# Fitting an antibody to the helices and loops of a PepSY-like domain

How does a binder hold a surface that mixes charged side chains with glycine, proline and alanine? Charges call for polar partners, while the smaller residues offer little beyond backbone and modest nonpolar patches. That is the problem posed by this site on a putative beta-lactamase-inhibitor-like PepSY-like domain-containing protein from Alistipes.

Target: MKRFWIALLGAGLFATAAFAGGDEVPVRMHELPDAAKTLVKKYFHDIEVVSATMEKGVAPSYEVKLADGTKIDFDARGEWTDVERPGGVVPDGLIPQPILKFVAANYPGRHVRGVERDGRNHEITLDNGLELKFNRRFRLVETDH

The binder is an antibody Fv, with its heavy chain (HC) and light chain (LC) each numbered sequentially.

Starting design: VH: QVQLQHSGGGLEQPGGSLRISCAASGFDFDEVAFSWVRQAPGKGLQWVSTISANGGNTHYADSVRGRFTVSRDTSKNMVYLQMNSLRVEDTALYYCVKRDYLDHFWGQGTLVTVSS VL: DIQMTQSPATLSVSPGETVTLSCRASQSIYSGLAWYRHKAGQAPMILVSGASTLASGAPARFSGSGYGTEFTLTITSLQSEDFAVYYCLQYFSIPWTFGQGTKVEVK

Modelled complex:
């Protein structure tokens, strides 16, 4: 059993089930990949981290939850794959400019509350729940409610 | 060189109607939203209306909703504001505003005067 | 509706001075704030958008900062064309709302 799996995060929250052999284990922030730590520091430095977890597998994945309800998922390299901010706004720096321009032009007054990326494809969730899917050339390919 | 050329301003009486226009050039008209913003004499700036790039999303200030209609014509690169049931408080300099994500470009404005 | 409050209402200063204007939102608008300079007889000119991004064509002496509810515009080395009324605009939420303006006038 590794001591760092009993993560003593700043909020004092623990995922004790992780030591019973579950697929998710708590980790400390310093145990995240460097890219993940850099992203949290750059965009979310003013918001307390509530939990950080690692999902075991052939390649691990990571999740960080913040005090304002923000949830950020990372791949094994620490590259973000999902950012969700219920009741908030995803920082513009996490969203490709062509997508930001599209939203400003076609949905004035709406904001991005969630972004998911899979390779070069992006899925955006607006504050009204509208989902927009973009291909690798930043062309809209699907709109869902 | 972005240009927003206004037309259609003038004098009307209360209860009257007027259409003001904004001719756009120097950019891809279909890729941007437009807003109307007005300034009454001696007052600050007030947002009036917005129309999305595809024309499918329109928004209005409460003070004009039901009386004003924003529209656009892609074939002519024109933005319109149809103003019905005019009131004295609608007297203002009306600006057409091109909205690009971080850059906003304003035309010179057109004066609408509503008085008896 | 989100109310925007600017301060001060009027600022009397000399050319070449550095000034800071303030704008406060009644609730979080994140970075959805723009600053405008409006000289009499001219169209309003955008200076800053996204709270801190200098607009294309805006003089480098302008800078914006802030996030959430508190925002500032700083003008270094005031020029003759900077004696004008300044507005902040929140474009985060419909209806979009302007502050009441700050008049910057020569001392």
């Amino acid at each position: 059993m590794k001591r760092f799996w009993i993560a003593l995060l700043g909020a004092g929250l623990f995922a004790t089930a992780a030591f019973a052999g579950g697929d998710e284990v708590p980790v400390r922030m310093h145990e995240l990949p460097d890219a993940a730590k850099t992203l949290v520091k750059k965009y979310f430095h003013d918001i307390e981290v509530v939990s950080a977890t690692m999902e075991k597998g052939v390649a691990p994945s990571y999740e960080v939850k913040l005090a304002d309800g923000t949830k950020i998922d990372f791949d094994a390299r620490g590259e973000w794959t999902d950012v969700e901010r219920p009741g908030g706004v995803v920082p513009d720096g996490l969203i490709p400019q062509p997508i930001l321009k599209f939203v400003a032009a076609n949905y004035p007054g709406r904001h991005v509350r969630g972004v998911e990326r899979d390779g070069r494809n992006h899925e955006i969730t607006l504050d009204n729940g509208l989902e927009l899917k973009f291909n690798r050339r930043f062309r809209l390919v699907e709109t869902d409610h | 060189q972005v240009q927003l050329q206004h037309s259609g301003g003038g004098l009307e009486q209360p209860g009257g109607s007027l259409r003001i226009s904004c001719a756009a050039s120097g950019f891809d008209f279909d890729e941007v939203a437009f807003s109307w913003v007005r300034q009454a004499p001696g007052k600050g700036l007030q947002w009036v209306s917005t129309i999305s790039a595809n024309g499918g999303n329109t928004h209005y200030a409460d003070s004009v909703r039901g009386r004003f209609t924003v529209s656009r014509d892609t074939s002519k690169n024109m933005v319109y504001l149809q103003m019905n049931s005019l009131r004295v408080e609608d007297t203002a300099l009306y600006y057409c505003v091109k909205r690009d994500y971080l850059d906003h470009f304003w035309g010179q404005g057109t004066l609408v005067t509503v008085s008896s | 509706d989100i109310q925007m409050t600017q301060s001060p209402a009027t600022l009397s200063v000399s050319p070449g001075e550095t000034v800071t204007l303030s704008c406060r939102a009644s609730q979080s608008i994140y970075s959805g704030l723009a600053w405008y300079r409006h000289k009499a007889g001219q169209a309003p000119m955008i200076l800053v958008s996204g709270a801190s991004t200098l607009a294309s064509g805006a003089p480098a002496r302008f800078s914006g900062s802030g996030y959430g509810t508190e925002f500032t515009l700083t003008i270094t080395s005031l020029q003759s064309e900077d004696f004008a009324v300044y507005y902040c605009l929140q474009y985060f939420s419909i209806p979009w709302t302007f502050g009441q303006g700050t008049k910057v006038e020569v001392k």

Every structure and binding outcome here comes from computation, not experiment.

At the outset, the HC meets the target's helical residues, including Asp92, Leu100, Lys101, Ala105 and Asn106, and reaches the loop residue Pro108. The LC covers loops around Val89 and from Pro108 to His111. Each candidate is built on the current lead and compared with it, beginning with the starting design.

## The helical face and the Pro108 loop

The modeled complex suggests that HC Tyr101→Asn greatly loosens binding. In CDR-H3, the tyrosine hydrogen-bonds to the target's Asp92 and rests against Asp92, Leu100 and Lys101. The variant has no reliable pose to inspect, but asparagine probably lacks the reach and broad surface to do both jobs.

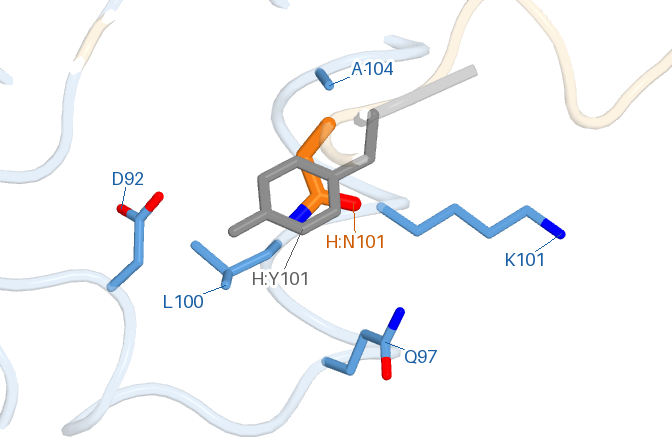
HC Tyr101→Asn near Asp92, Leu100 and Lys101, with the old side chain gray, the new one orange and target residues blue. Dashes in these pictures mark polar contacts in a single prediction; the description keeps to bonds found in a majority of the models.

With HC Ser52→Tyr in place, predicted engagement is far worse. This CDR-H2 serine lies against the target's Asn106 and Pro108. The variant cannot be placed with confidence, perhaps because an aromatic ring needs much more room than serine does.

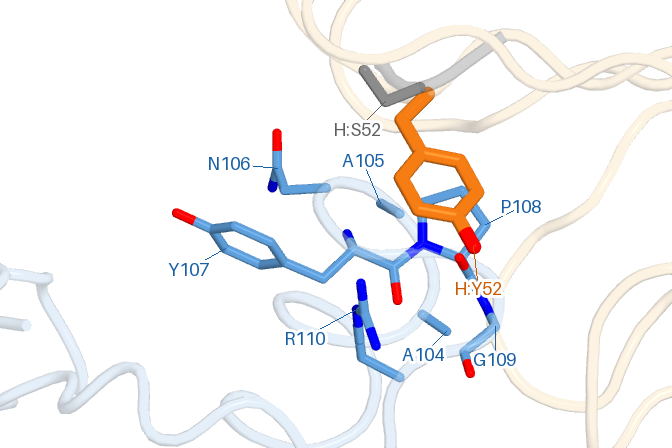
HC Ser52→Tyr, laid onto the earlier pose beside the target's Asn106, Tyr107 and Pro108.

The HC Ala53→Gly variant is expected to associate much less readily. The alanine touches the target's Ala105, and their backbones share a hydrogen bond. Glycine could make that bond in principle, yet no dependable complex emerges. Losing the methyl group may both remove packing and make CDR-H2 too flexible.

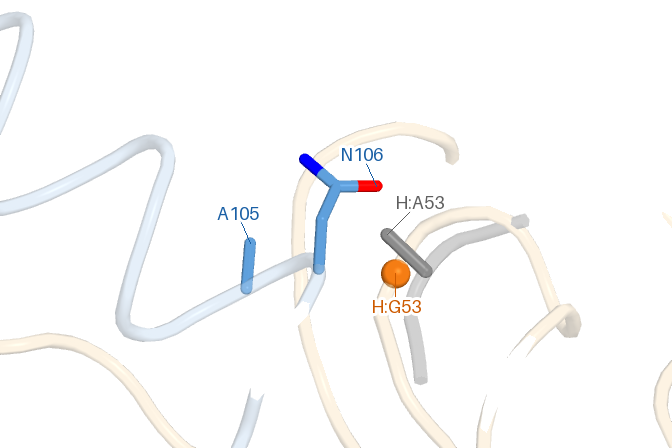
HC Ala53→Gly, laid onto the earlier pose near the target's Ala105 and Asn106.

The next candidate carries HC Ser52→Thr, and its modeled grip is far weaker. Threonine keeps the hydroxyl and adds only a methyl, but the pose becomes uncertain. Even a branch close to the backbone may be too much beside the target's Asn106 and Pro108.

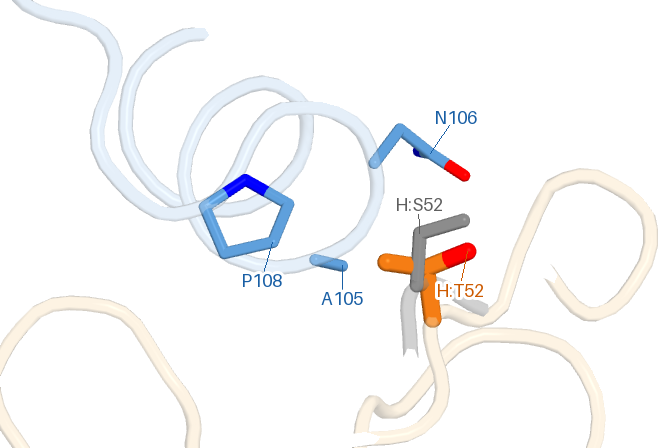
HC Ser52→Thr beside the target's Ala105, Asn106 and Pro108.

Modeling indicates that HC Tyr101→Pro weakens binding sharply, again without a trustworthy pose. Proline has no hydroxyl for the target's Asp92 and little reach toward Leu100. It also constrains the backbone, which could reshape CDR-H3.

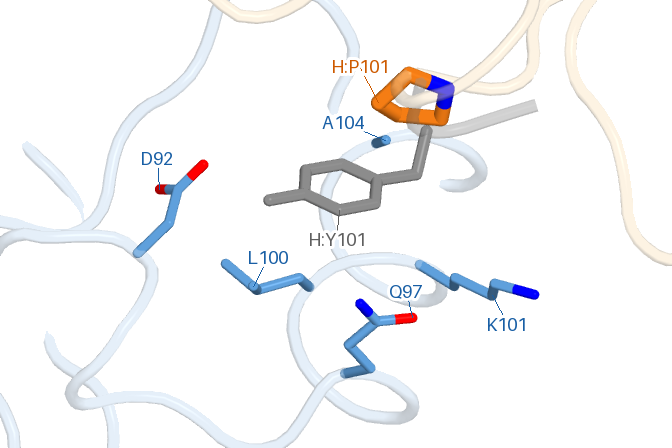
HC Tyr101→Pro, laid onto the earlier pose near the target's Asp92, Leu100 and Lys101.

With HC Ser52→Ala, the target is predicted to be engaged better, and this becomes the current lead. Alanine touches the same target residues as serine, Asn106 and Pro108. The serine makes no hydrogen bond to the target, so a small nonpolar group plausibly fits here without the cost of burying a hydroxyl.

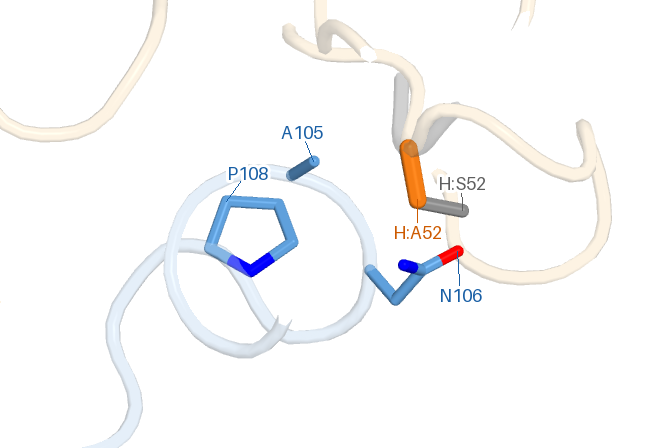
HC Ser52→Ala beside the target's Ala105, Asn106 and Pro108.

The HC Tyr101→Arg variant associates less readily in the model. In the current lead, tyrosine hydrogen-bonds to the target's Asp92 and packs there and along Gln97, Leu100 and Lys101. Arginine forms a salt bridge with Asp92, hydrogen-bonds to Gln97 and touches Leu100, Lys101 and Ala104. Elsewhere, HC Glu31 pairs with the target's Lys101, and the HC Asn54 backbone bonds to Asn106.

These attractive contacts do not explain the loss. Possibly a flexible, charged chain pays more to shed water and settle into place than a rigid ring does.

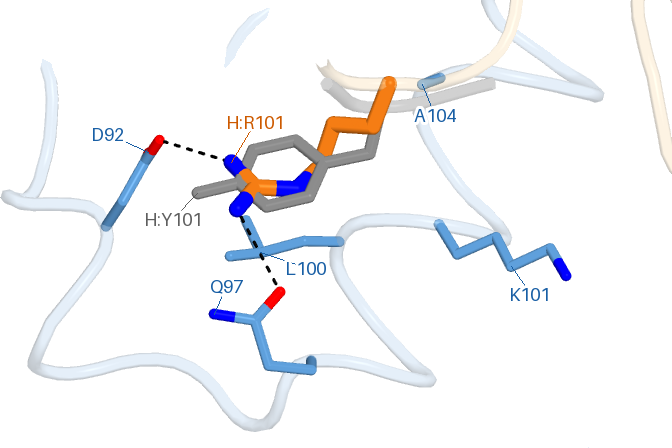
HC Tyr101→Arg among the target's Asp92, Gln97, Leu100, Lys101 and Ala104.

## The base of CDR-H3

The binder is next altered by HC Arg99→Met. Its predicted grip tightens, and the mutation joins Ala52 in the current lead. Neither side chain touches the target consistently, so contacts offer no explanation. Removing a positive charge might help CDR-H3 sit favorably.

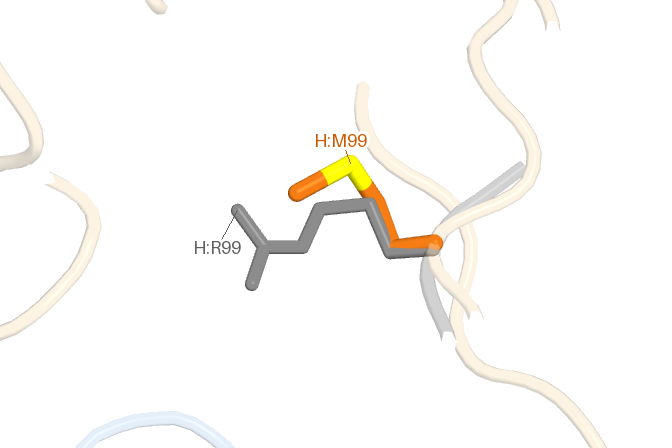
HC Arg99→Met, with no target residue close enough to be drawn.

The computed complex suggests that HC Met99→Thr leaves binding about the same, so methionine stays. Threonine also lacks steady contact with the target. That such different neutral side chains perform alike hints that losing arginine matters more than gaining methionine.

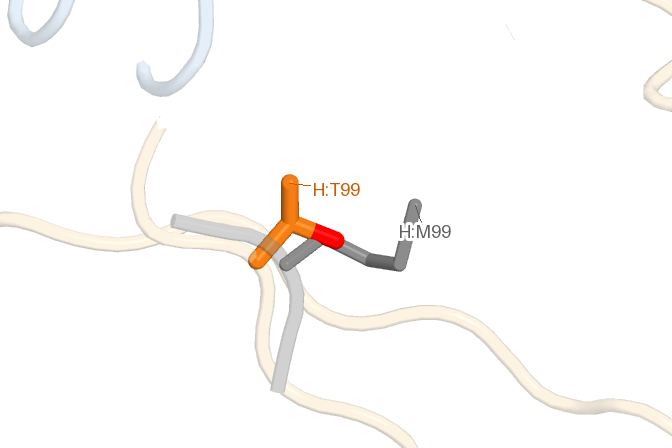
HC Met99→Thr, with no target residue within drawing range.

## The HC contacts at Asn106 and Lys101

With HC Ala52→Val in place, modeled engagement is worse. Valine still meets the target's Asn106 and Pro108, but its neighbors suffer: HC Thr50 loses contact with Pro108, and HC Asn57 loses its hydrogen bond to the Asn106 backbone. The branched side chain seems to nudge CDR-H2 out of position, consistent with the crowding inferred for threonine and tyrosine.

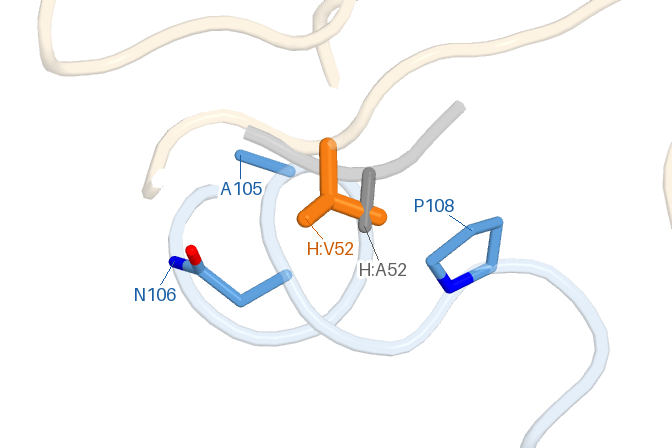
HC Ala52→Val beside the target's Ala105, Asn106 and Pro108.

HC Tyr101→Pro, now on a lead carrying Ala52 and Met99, is predicted to associate less readily than that lead. This time there is a pose to read. Proline touches the target's Lys101 and Ala104 but gives up tyrosine's hydrogen bond to Asp92 and its packing on Asp92 and Leu100, apparently because it cannot span the distance.

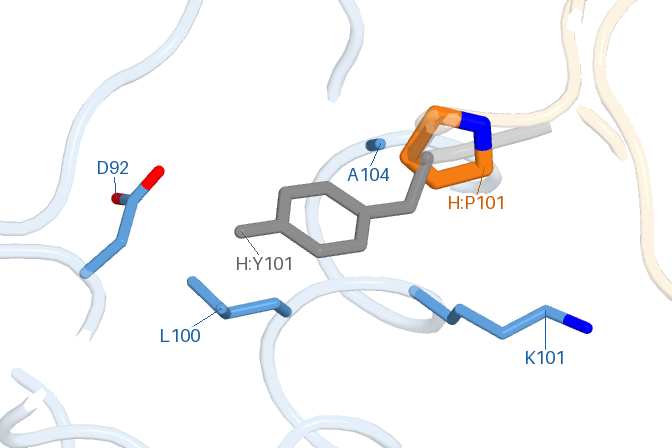
HC Tyr101→Pro near the target's Asp92, Leu100, Lys101 and Ala104.

## The LC loops and neighboring CDR-H3

Another candidate introduces LC Tyr30→Pro. Its expected grip is about unchanged, and tyrosine is kept. In this lead, the CDR-L1 tyrosine lies against the target's Gly88 and Val89, whereas proline touches only Val89. A compact nonpolar contact with the valine may be enough.

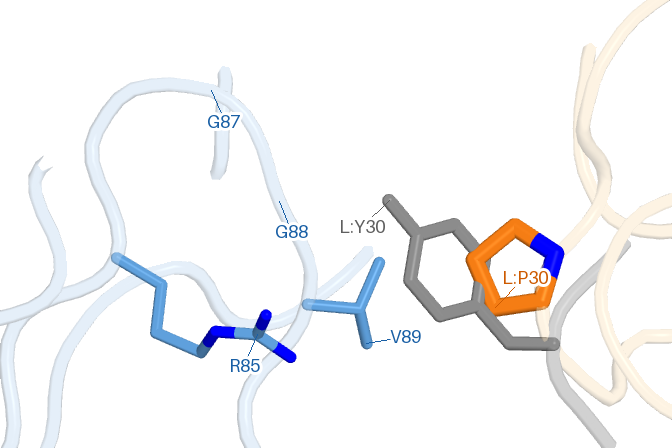
LC Tyr30→Pro beside the target's Arg85, Gly87, Gly88 and Val89.

The modeled complex suggests that LC Trp96→Phe tightens binding, and the mutation is carried into the current lead. The CDR-L3 tryptophan rests on the target's Pro108, and phenylalanine keeps that contact while adding Gly109. Aromatic faces pair well with proline rings, and the smaller ring may let this loop settle closer.

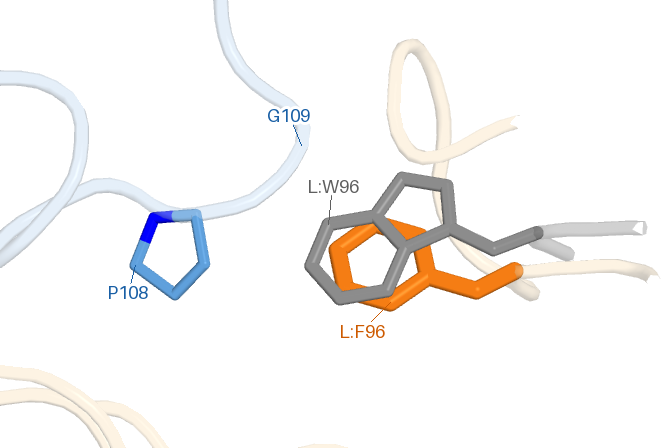
LC Trp96→Phe against the target's Pro108 and Gly109.

With HC Tyr101→Val, the target is engaged less well in the prediction. Here tyrosine hydrogen-bonds to the target's Asp92 and lies along Gln97, Leu100 and Lys101, while valine reaches only Ala104. A salt bridge appears between HC Glu31 and the target's Lys101 but evidently does not compensate. Nonpolar character alone seems a poor substitute for the long, hydroxyl-tipped ring.

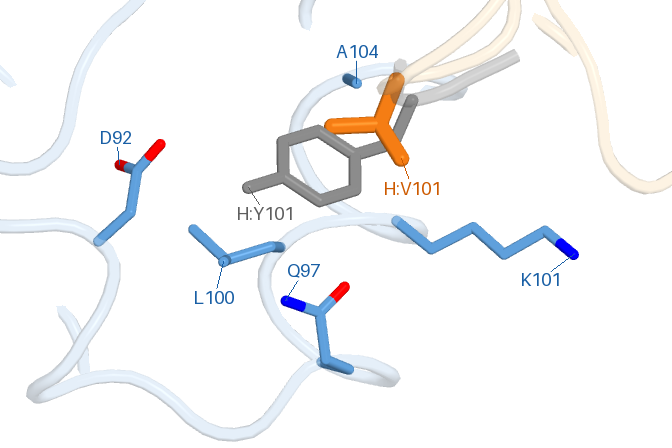
HC Tyr101→Val near the target's Asp92, Gln97, Leu100, Lys101 and Ala104.

The LC Tyr30→Asp variant is computed to associate less readily. In the current lead, tyrosine hydrogen-bonds to the backbone of the target's Gly87 and packs against Gly88 and Val89. Aspartate retains only Val89. Since proline is tolerated on an earlier lead with just that contact, the likelier problem is a negative charge against a nonpolar side chain.

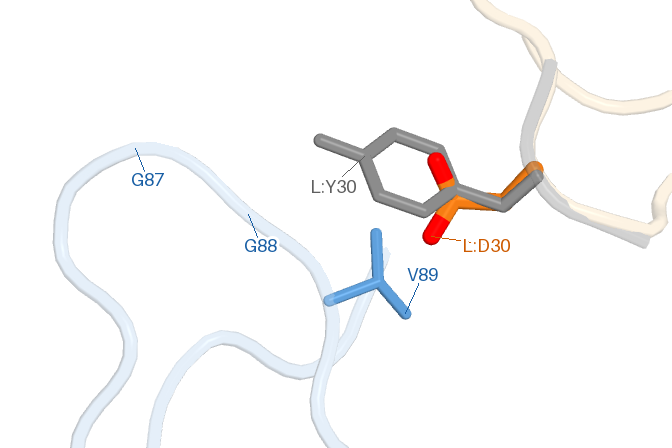
LC Tyr30→Asp beside the target's Gly87, Gly88 and Val89.

The binder is changed by LC Tyr91→Ile. Its modeled grip stays about as it was, and the lead keeps tyrosine. Either side chain at this CDR-L3 position merely grazes the target's Gly109, so there is probably little to gain or lose from the swap.

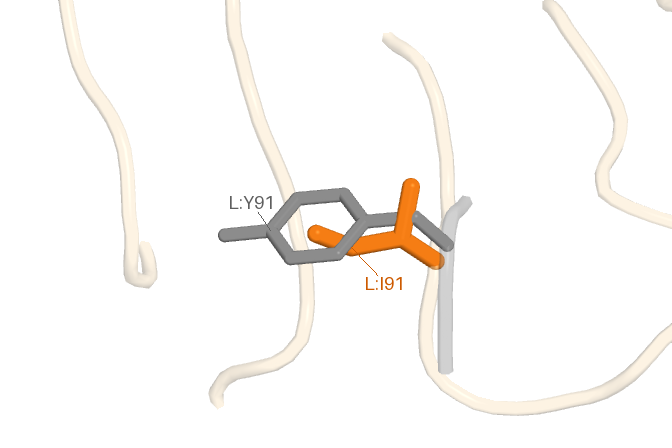
LC Tyr91→Ile, with no target residue near enough to be drawn.

## What the target asks of a binder

The best design overall is HC Ser52→Ala + HC Arg99→Met + LC Trp96→Phe. It has a confidently modeled interface and is predicted to bind far better than the starting design.

Final design: VH: QVQLQHSGGGLEQPGGSLRISCAASGFDFDEVAFSWVRQAPGKGLQWVSTIAANGGNTHYADSVRGRFTVSRDTSKNMVYLQMNSLRVEDTALYYCVKMDYLDHFWGQGTLVTVSS VL: DIQMTQSPATLSVSPGETVTLSCRASQSIYSGLAWYRHKAGQAPMILVSGASTLASGAPARFSGSGYGTEFTLTITSLQSEDFAVYYCLQYFSIPFTFGQGTKVEVK

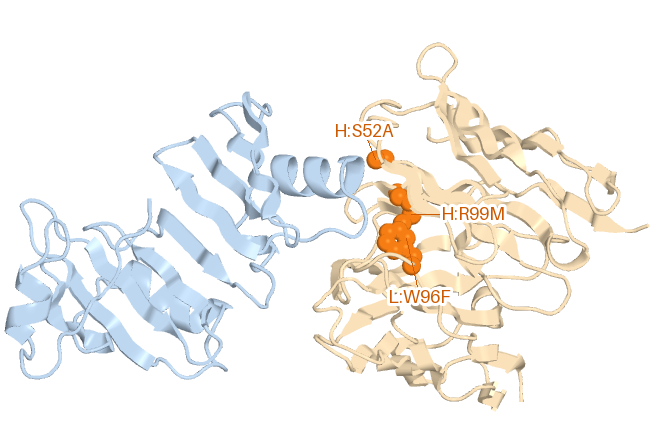
The whole final complex, with the target pale blue, the binder pale orange and side chains that differ from the start shown as orange spheres.

On the helical face, the predictions favor tyrosine at HC 101, bonding to the target's Asp92 and lying along Gln97, Leu100 and Lys101. Asparagine, proline, valine and arginine all fall short, even though arginine adds a salt bridge. Just outside the interface, they favor a neutral residue over arginine at HC 99.

Around the target's Ala105, Asn106 and Pro108, they favor alanine at both HC 52 and HC 53. Branched or bulky side chains are best avoided at 52, and glycine at 53. The favored arrangement also keeps HC Ala33 on Ala105, HC Thr50 on Pro108 and HC Asn57 bonded to the Asn106 backbone, though none of these is varied directly.

Along the target's loops, the predictions favor phenylalanine over tryptophan at LC 96, against Pro108 and Gly109. LC 30 accepts tyrosine or proline beside Val89 but fares worse with aspartate. LC Phe92, also untested, covers Val89 and His111, while LC 91 tolerates isoleucine. Overall, the models favor a close fit, with small side chains where the target presses in and rings where it offers a surface to rest on.